# Shaping a nanobody against ribosome-binding factor A

The surface this nanobody covers is made of helices and their adjoining loops, with hydrophobic side chains lying among charged ones. It belongs to ribosome-binding factor A from an unclassified Elusimicrobiota bacterium. Every structure here is computed, and every binding outcome is inferred from those structures rather than measured.

Target sequence: MYSRNDRLKELYKELITRLLREVKDPGLTGFLTVTDLSLSVDRKTATVYYSILGSEAEREAAGKALLRAAPYLRVLLKKKVAVKVVPNIVFEYDETPRKASRIDELLNKLEQEKGA

Starting nanobody: QVQLQESGGGLVQAGGSLRLSCAASGRISGIYFMGWYRQAPGKERELVATIDSDGDPNYADSVRGRFTIARDNAKNTVYLQMNSLNPEDTAVYYCNADKVDFRSLTPDEYWGQGTQVTVSS

Computed backbone of the complex, before any changes:
Amino acid sequence: MYSRNDRLKELYKELITRLLREVKDPGLTGFLTVTDLSLSVDRKTATVYYSILGSEAEREAAGKALLRAAPYLRVLLKKKVAVKVVPNIVFEYDETPRKASRIDELLNKLEQEKGA
Amino acid sequence: QVQLQESGGGLVQAGGSLRLSCAASGRISGIYFMGWYRQAPGKERELVATIDSDGDPNYADSVRGRFTIARDNAKNTVYLQMNSLNPEDTAVYYCNADKVDFRSLTPDEYWGQGTQVTVSS
Repeated sequence: MYSRNDRLKELYKELITRLLREVKDPGLTGFLTVTDLSLSVDRKTATVYYSILGSEAEREAAGKALLRAAPYLRVLLKKKVAVKVVPNIVFEYDETPRKASRIDELLNKLEQEKGA
Repeated sequence: QVQLQESGGGLVQAGGSLRLSCAASGRISGIYFMGWYRQAPGKERELVATIDSDGDPNYADSVRGRFTIARDNAKNTVYLQMNSLNPEDTAVYYCNADKVDFRSLTPDEYWGQGTQVTVSS
């Protein structure tokens, strides 16, 4: 059974993901993935969890770009939903995909050494 | 500088229909959202319906199923078909257009003068 709050979380995740694809900030050079969204109890804050497949420099640049975009994404979200309270958008980095990619990197190094 | 010209408001009996139109002119490049808001006396202006440049609509819950928004990008015109009107729909209806610049992240909103819709019982 899906709660109304669970449906709202999924709606915000979908809309923010689509809007992020339109953002032309030069700091968004890595492959950005929205991994999850949580909504505060009072529904005033939506925390968007994201990951970047790329270098640490690309991660840092993406973080700054998302901080710049967050207020504008809220303005656009207001046009896409019919709710009384539209949440502030906060971005938080999700390390889970990066840790999995790190394991793949180590396996590639072992394969290269095997060829020696 | 975008100018928005509304038409189609008026007086209608409950259960009736009206169709609002809004034509955009001037520097219309970059308009991403068009839509309708309304304001009844003593109330805050509220969203009625919006539509983006891809034709994806959004409706307030109070009008969903009764109102239909449509956009003609070639004419830069947005329409609001209002069916099954009731006295609670009485308000000044405002056309809105938003330019969206995803590089500068600067909102740029334009509003019409408003058109009165009055629904009598």

Numbering runs sequentially along each chain and follows no antibody scheme. All substitutions are in the binder. Each candidate is built on, and compared with, the best design so far, called the reference.

## 1. Positions 33, 101 and 102

The first candidate changes F to N at position 33, D to G at 101 and F to Y at 102. In CDR1, F33 rests against target L76, K79 and K80. In CDR3, the D101 backbone hydrogen-bonds to target Y72, while F102 contacts target E22, V23, Y72 and L76 and pairs backbones with K24.

With these substitutions, the binder is predicted to fall far short of the reference. No reliable pose emerges; lost hydrophobic surface at 33 or a more flexible CDR3 could be responsible.

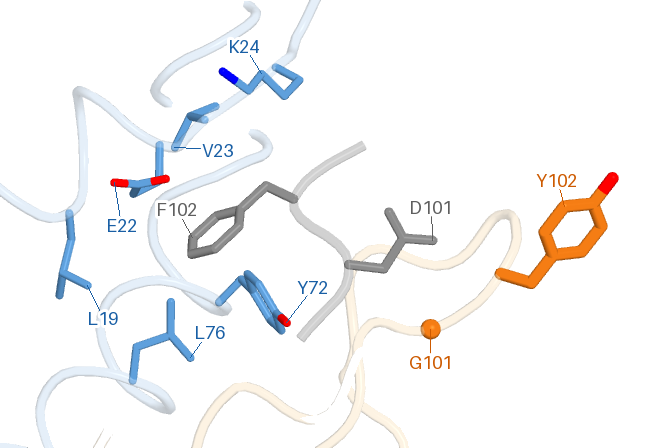
F to Y at 102 and D to G at 101, overlaid on the reference pose near target E22, K24 and Y72, with old side chains gray, new ones orange and target residues blue. Only one of the repeated predictions is pictured each time, with dashes for its possible hydrogen bonds; only those that persist from model to model count as bonds in the text.

## 2. Positions 33, 96 and 101

Here F becomes V at position 33, N becomes D at 96 and D becomes P at 101. F33 covers target L76, K79 and K80, N96 hydrogen-bonds to target K79, and D101 to target Y72.

For this variant, predicted affinity falls sharply, and its placement is uncertain. Aspartate could in principle suit a lysine, but valine has less reach than phenylalanine and proline may distort the loop.

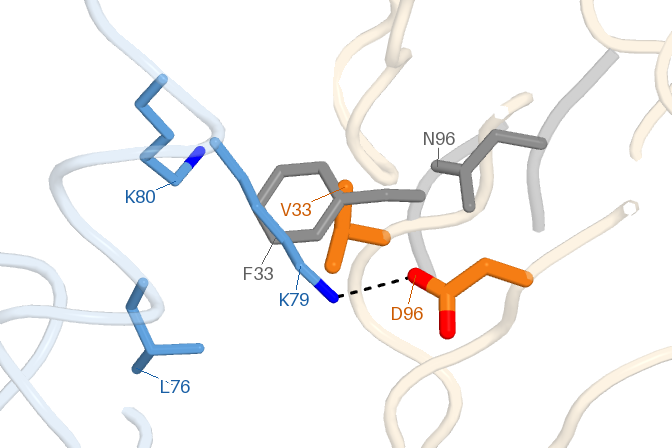
F to V at 33 and N to D at 96, beside target L76, K79 and K80.

## 3. Positions 103, 105 and 106

This CDR3 candidate changes R to G at position 103, L to F at 105 and T to E at 106. R103 lies along target K24, L105 against target R68, A69 and Y72, and T106 grazes Y72.

Grafting these onto the reference greatly loosens its modelled grip. No dependable complex forms, though glycine necessarily gives up the side-chain packing on target K24.

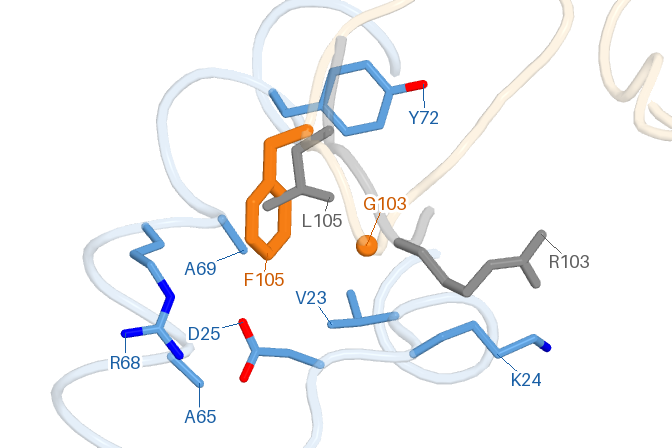
L to F at 105 and R to G at 103, with target K24, R68, A69 and Y72.

## 4. Positions 102 and 107

The substitutions are F to R at position 102 and P to S at 107. F102 sits among target E22, V23, Y72 and L76, and P107 leans on target Y72.

When they are introduced, the predicted complex is much tighter, and this candidate becomes the reference. R102 forms a salt bridge with target E22 and keeps the backbone pairing with K24, while S107 only brushes target V75. Binder Y32 now contacts E22, although binder D54 comes near that like charge and binder V100 leaves target L76. Charge pairing is a plausible source of the gain, but removing proline may also help.

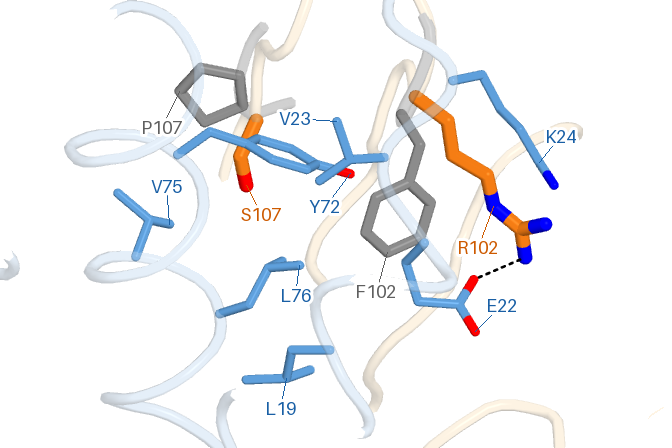
F to R at 102 and P to S at 107, with target E22, K24, Y72 and V75.

## 5. Positions 102 and 106

Next, R becomes V at position 102 and T becomes Y at 106. R102 engages target E22 and K24, whereas T106 scarcely reaches target Y72.

With this pair on the binder, expected binding is far down. The pose is unresolved, but valine cannot supply the salt bridge, and tyrosine adds bulk that may not fit.

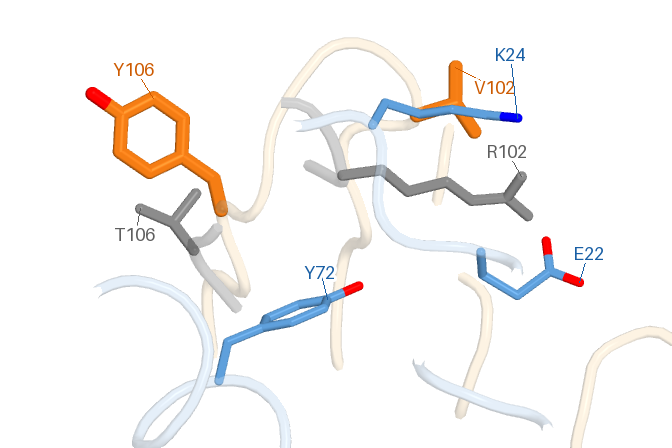
R to V at 102 and T to Y at 106, near target E22, K24 and Y72.

## 6. Positions 100, 102 and 104

This candidate changes V to I at position 100, R to F at 102 and S to Q at 104. V100 touches target Y72, R102 pairs with target E22, and S104 has no lasting contact.

As long as these are included, the binder is predicted to underperform the reference badly, with no credible pose. Losing the salt bridge may contribute, but the starting design docks with F102, so the other changes probably matter too.

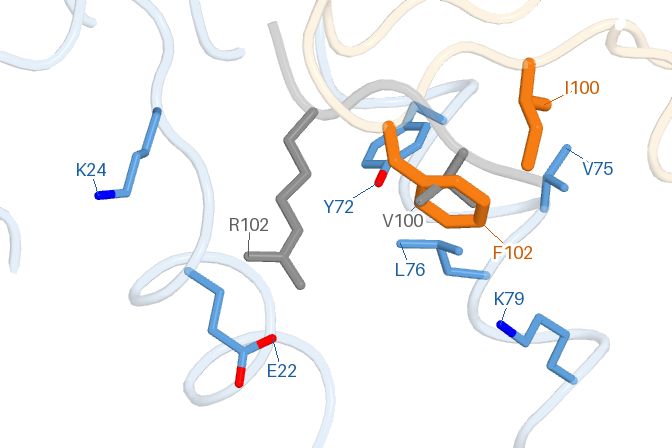
R to F at 102 and V to I at 100, with target E22, K24, Y72 and L76.

## 7. Positions 53, 105 and 108

Here S becomes R at position 53 in CDR2, L becomes V at 105 and D becomes E at 108. Only L105 has steady contacts, with target V23, R68, A69 and Y72.

For this variant, computed affinity rises, making it the reference. R53 forms a salt bridge with target E22, and binder D54 is no longer close to that acid. V105 keeps leucine's partners, and E108 stays unengaged. Binder Y37 gains packing on target K79, and R102 a hydrogen bond to the target R21 backbone. Better charge balance around E22 may explain the improvement, though no substitution is tested alone.

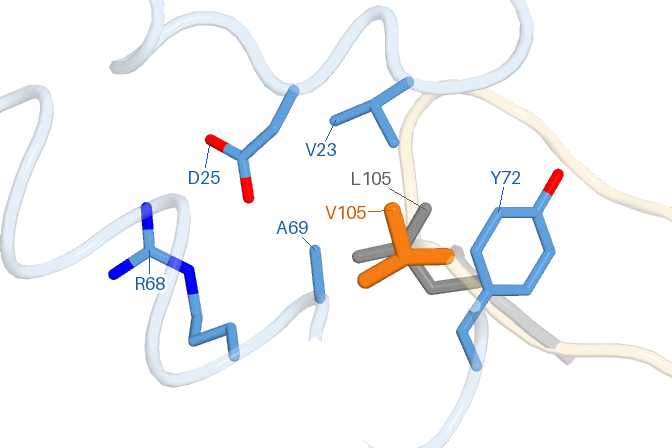
L to V at 105, against target V23, R68, A69 and Y72.

## 8. Positions 33 and 109

The substitutions are F to W at position 33 and E to W at 109. Both original residues meet target K79, F33 by packing and E109 through a salt bridge.

Grafting on the tryptophans is expected to loosen the grip severely. The model finds no convincing arrangement; the large rings may crowd the lysine, which also loses an acidic partner.

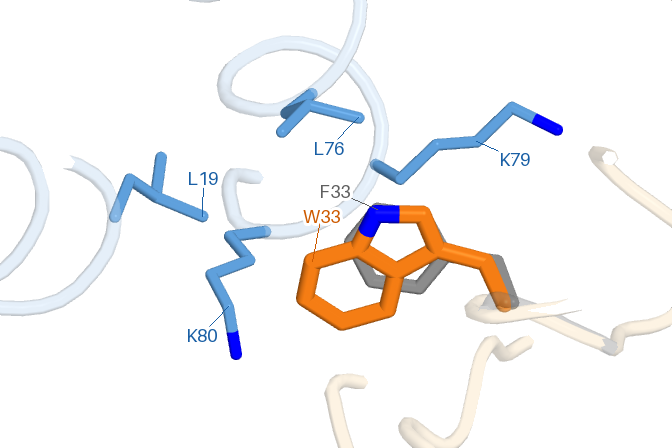
F to W at 33, overlaid on the reference pose by target L76, K79 and K80.

## 9. Positions 59, 96 and 98

This candidate changes Y to L at position 59, N to T at 96 and D to R at 98. Y59 skims target A82, N96 hydrogen-bonds to target K79, and D98 forms a salt bridge with it.

When these are introduced, the modelled complex is far weaker and has no settled geometry. Arginine at 98 probably turns attraction to K79 into repulsion.

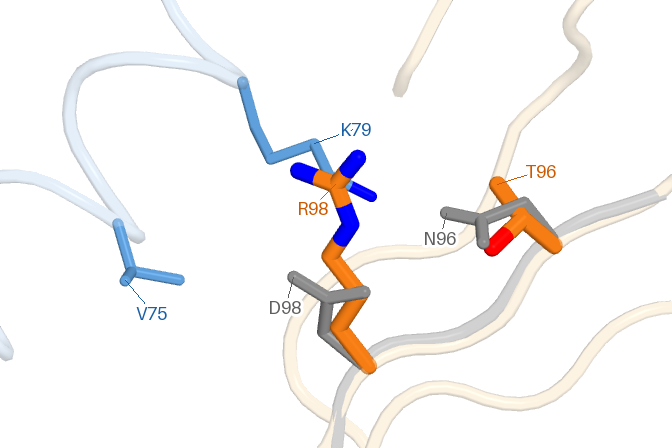
D to R at 98 and N to T at 96, overlaid on the reference pose near target V75 and K79.

## 10. Positions 98, 102 and 105

Now D becomes L at position 98, R becomes F at 102 and V becomes P at 105. D98 pairs with target K79, R102 with target E22, and V105 contacts target V23, R68, A69 and Y72.

With these on the binder, predicted binding is down. L98 lies against target V75 and K79, and F102 against E22, K24 and Y72, while P105 retains only A69 and Y72. Binder D56 also loses its salt bridge to target R18. The new hydrophobic contacts apparently fail to repay the lost charge pairs and packing.

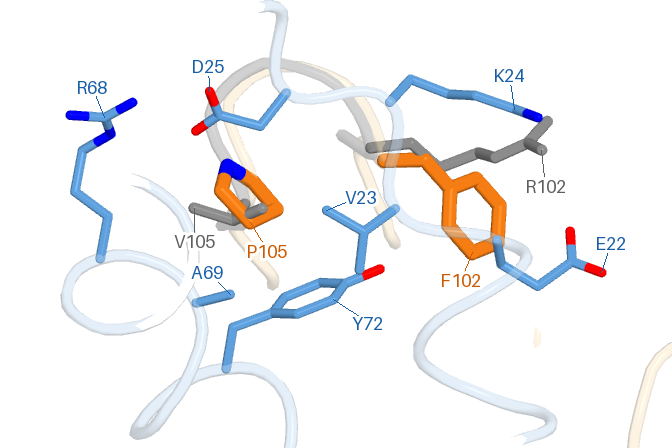
R to F at 102 and V to P at 105, with target E22, K24, A69 and Y72.

## 11. Positions 33 and 50

The substitutions are F to W at position 33 and T to W at 50. F33 spans target L76, K79 and K80, while T50 in CDR2 touches K79 and hydrogen-bonds to its backbone.

Carrying both, the binder is predicted to trail the reference by a wide margin. No trustworthy pose results, perhaps because there is too little room around target K79.

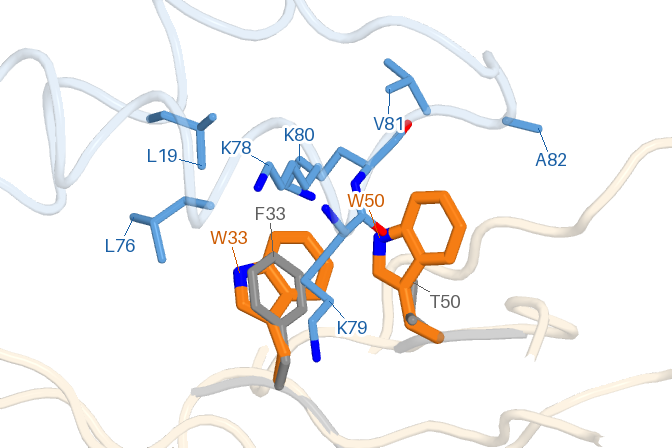
F to W at 33 and T to W at 50, overlaid on the reference pose around target K79 and K80.

## 12. Positions 32, 33 and 58

This candidate changes Y to H at position 32, F to Y at 33 and N to P at 58. Y32 contacts target E22, and F33 target L76, K79 and K80. N58 in CDR2 hydrogen-bonds to the backbone of target K79 and V81.

For this variant, expected affinity drops steeply. Y33 preserves phenylalanine's contacts, but H32 disengages and P58 merely rests on target K80. The salt bridges from binder R53 and D56 also disappear. Proline cannot donate hydrogen bonds, so it may unseat CDR2.

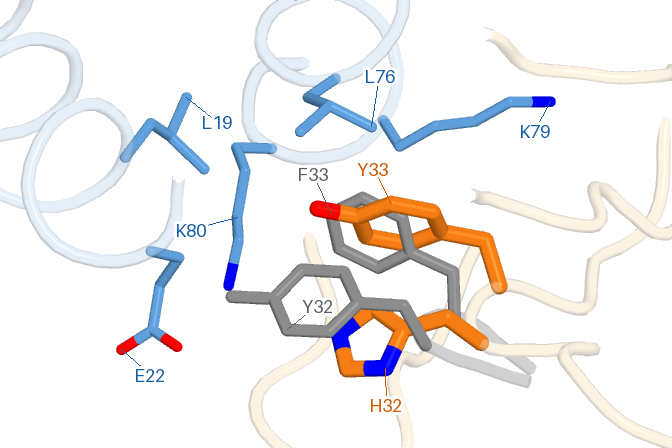
F to Y at 33 and Y to H at 32, with target E22, L76, K79 and K80.

## 13. Positions 33, 102 and 103

Here F becomes H at position 33, R becomes N at 102 and R becomes T at 103. F33 lies on target L76, K79 and K80; both arginines touch target K24, and R102 pairs with E22.

Grafting these onto the reference greatly weakens its computed hold, leaving the pose undetermined. Giving up hydrophobic packing and a salt bridge together is a likely cause.

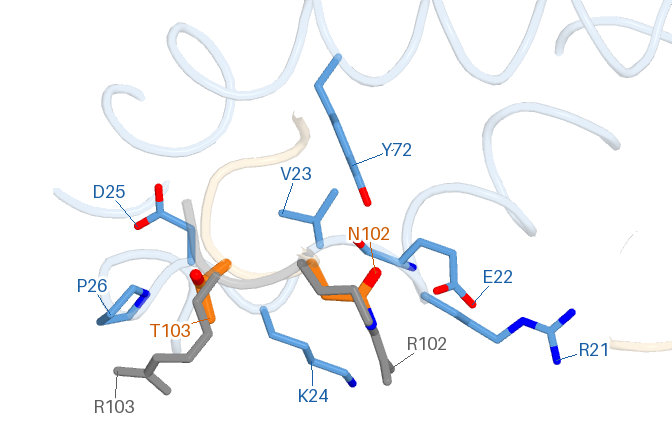
R to N at 102 and R to T at 103, overlaid on the reference pose near target E22 and K24.

## 14. Positions 55, 101 and 104

The substitutions are G to L at position 55, D to N at 101 and S to R at 104. D101 only grazes target Y72, and the others make no steady contact.

When they are introduced, the predicted complex is tighter, and this candidate becomes the reference. N101 still just grazes Y72, while L55 and R104 remain unengaged. The contacts do not explain the gain.

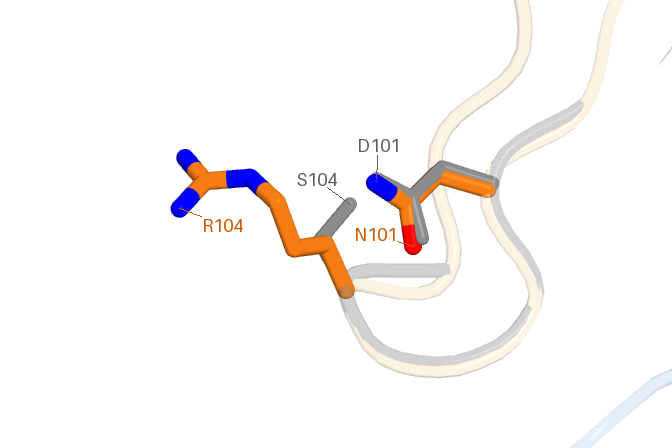
D to N at 101 and S to R at 104, with no target residue near enough to draw.

## 15. Positions 33, 100 and 101

This candidate changes F to L at position 33, V to L at 100 and N to T at 101. F33 covers target L76, K79 and K80, while V100 and, lightly, N101 touch target Y72.

With these on the binder, modelled binding is far down. L100 reaches target E22, Y72 and L76, and T101 brushes K24, but L33 keeps only K79. Hydrogen bonds from binder Y37 to target K79 and binder N58 to target V81 vanish. Exchanging a flat ring and a compact valine for leucines may shift the whole interface.

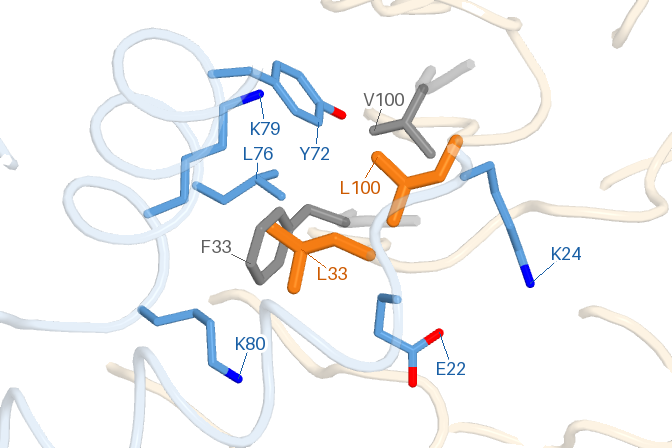
F to L at 33 and V to L at 100, with target Y72, L76, K79 and K80.

## 16. Positions 98, 101 and 107

Next, D becomes S at position 98, N becomes L at 101 and S becomes E at 107. D98 pairs with target K79, S107 rests on target Y72, and N101 skims it.

As long as these are included, the binder is expected to do far worse than the reference. Its position is unclear, but serine cannot replace the negative charge beside K79.

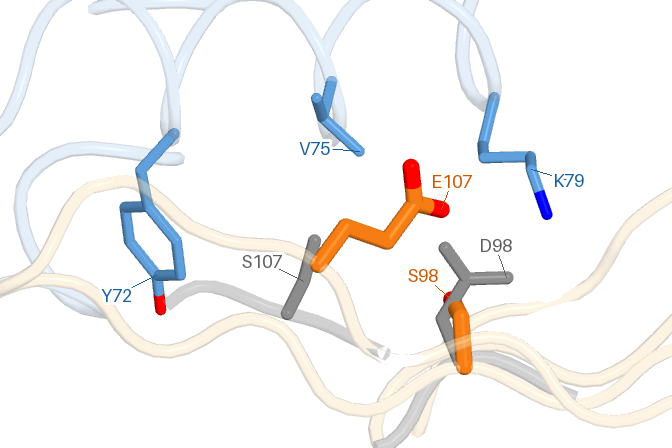
S to E at 107 and D to S at 98, overlaid on the reference pose by target Y72, V75 and K79.

## 17. Positions 101, 102 and 105

The substitutions are N to D at position 101, R to F at 102 and V to F at 105. N101 brushes target Y72, R102 engages target E22, K24 and D25, and V105 contacts target V23, R68, A69 and Y72.

For this variant, predicted affinity falls. D101 changes little, F102 contacts target E22, V23 and L76, and F105 adds target D25. However, E22 loses its salt bridge and again has binder D54 nearby, while binder E109 parts from target K79. Extra aromatic packing seems not to offset the poorer charge pairing.

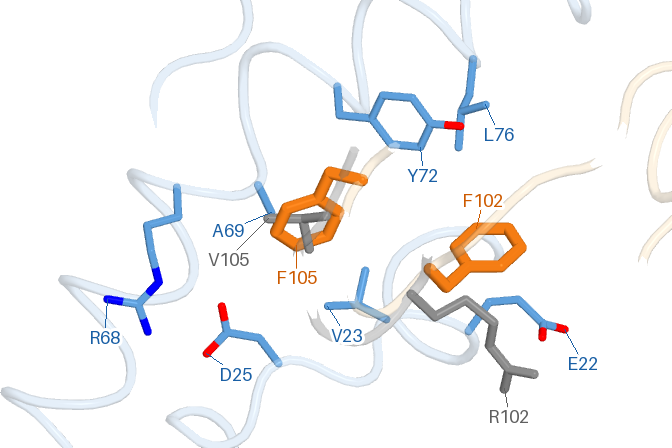
R to F at 102 and V to F at 105, with target E22, V23, D25 and Y72.

## 18. Positions 52, 58 and 105

This candidate changes D to Q at position 52, N to M at 58 and V to D at 105. D52 forms a salt bridge with target K80, N58 bonds to the target K79 and V81 backbone, and V105 sits against target V23, R68, A69 and Y72.

Grafting these on is predicted to loosen the grip drastically, and no reliable complex appears. They strip polar anchors from CDR2 and put a charge on a largely nonpolar patch, either of which could be costly.

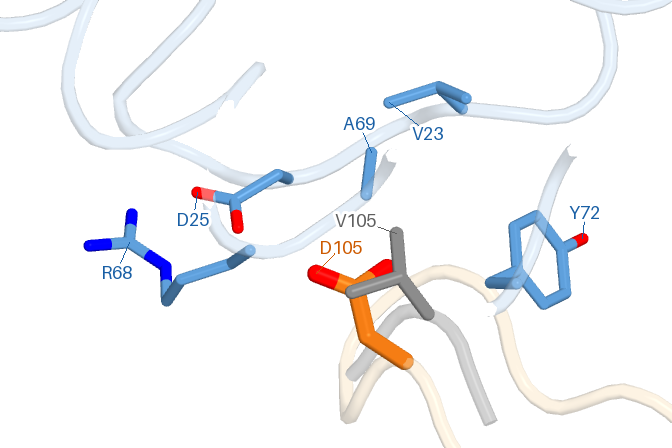
V to D at 105, overlaid on the reference pose near target V23, R68, A69 and Y72.

## What the target wants from a binder

The best design is candidate 14, which also carries the substitutions of candidates 4 and 7. It is predicted to bind far better than the starting nanobody, with a confidently modelled interface.

Final nanobody: QVQLQESGGGLVQAGGSLRLSCAASGRISGIYFMGWYRQAPGKERELVATIDRDLDPNYADSVRGRFTIARDNAKNTVYLQMNSLNPEDTAVYYCNADKVNRRRVTSEEYWGQGTQVTVSS

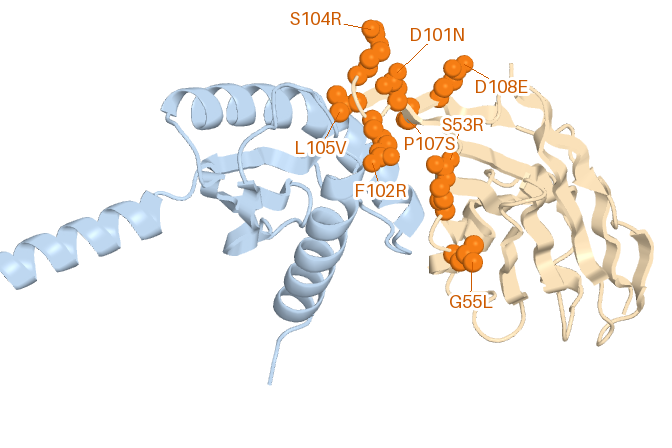
The final complex, with the target pale blue, the binder pale orange and side chains that differ from the start as orange spheres.

The predictions favor a close, mostly polar enclosure for target K79: acids at binder positions 98 and 109, and hydrogen bonds from binder Y37, T50 and N96. Binder N58 holds the adjacent target backbone, while D52 and D56 pair with target K80 and R18. Phenylalanine appears to suit position 33, since every candidate replacing it fares far worse, though always alongside other substitutions.

At target E22, the predictions favor arginine at binder position 102, whose backbone also pairs with target K24 and D25. Binder Y32 and R103 add packing on either side. R53 is retained, but its salt bridge is not among the final contacts. Around target Y72, compact side chains serve in the best design: valine at 100 and 105 and serine at 107.

The predictions argue against bulky rings or positive charge crowding target K79, proline at binder position 58, an acid at 105, and trading salt bridges for hydrophobic contact. Because every candidate combines substitutions, these preferences for individual positions remain inferences.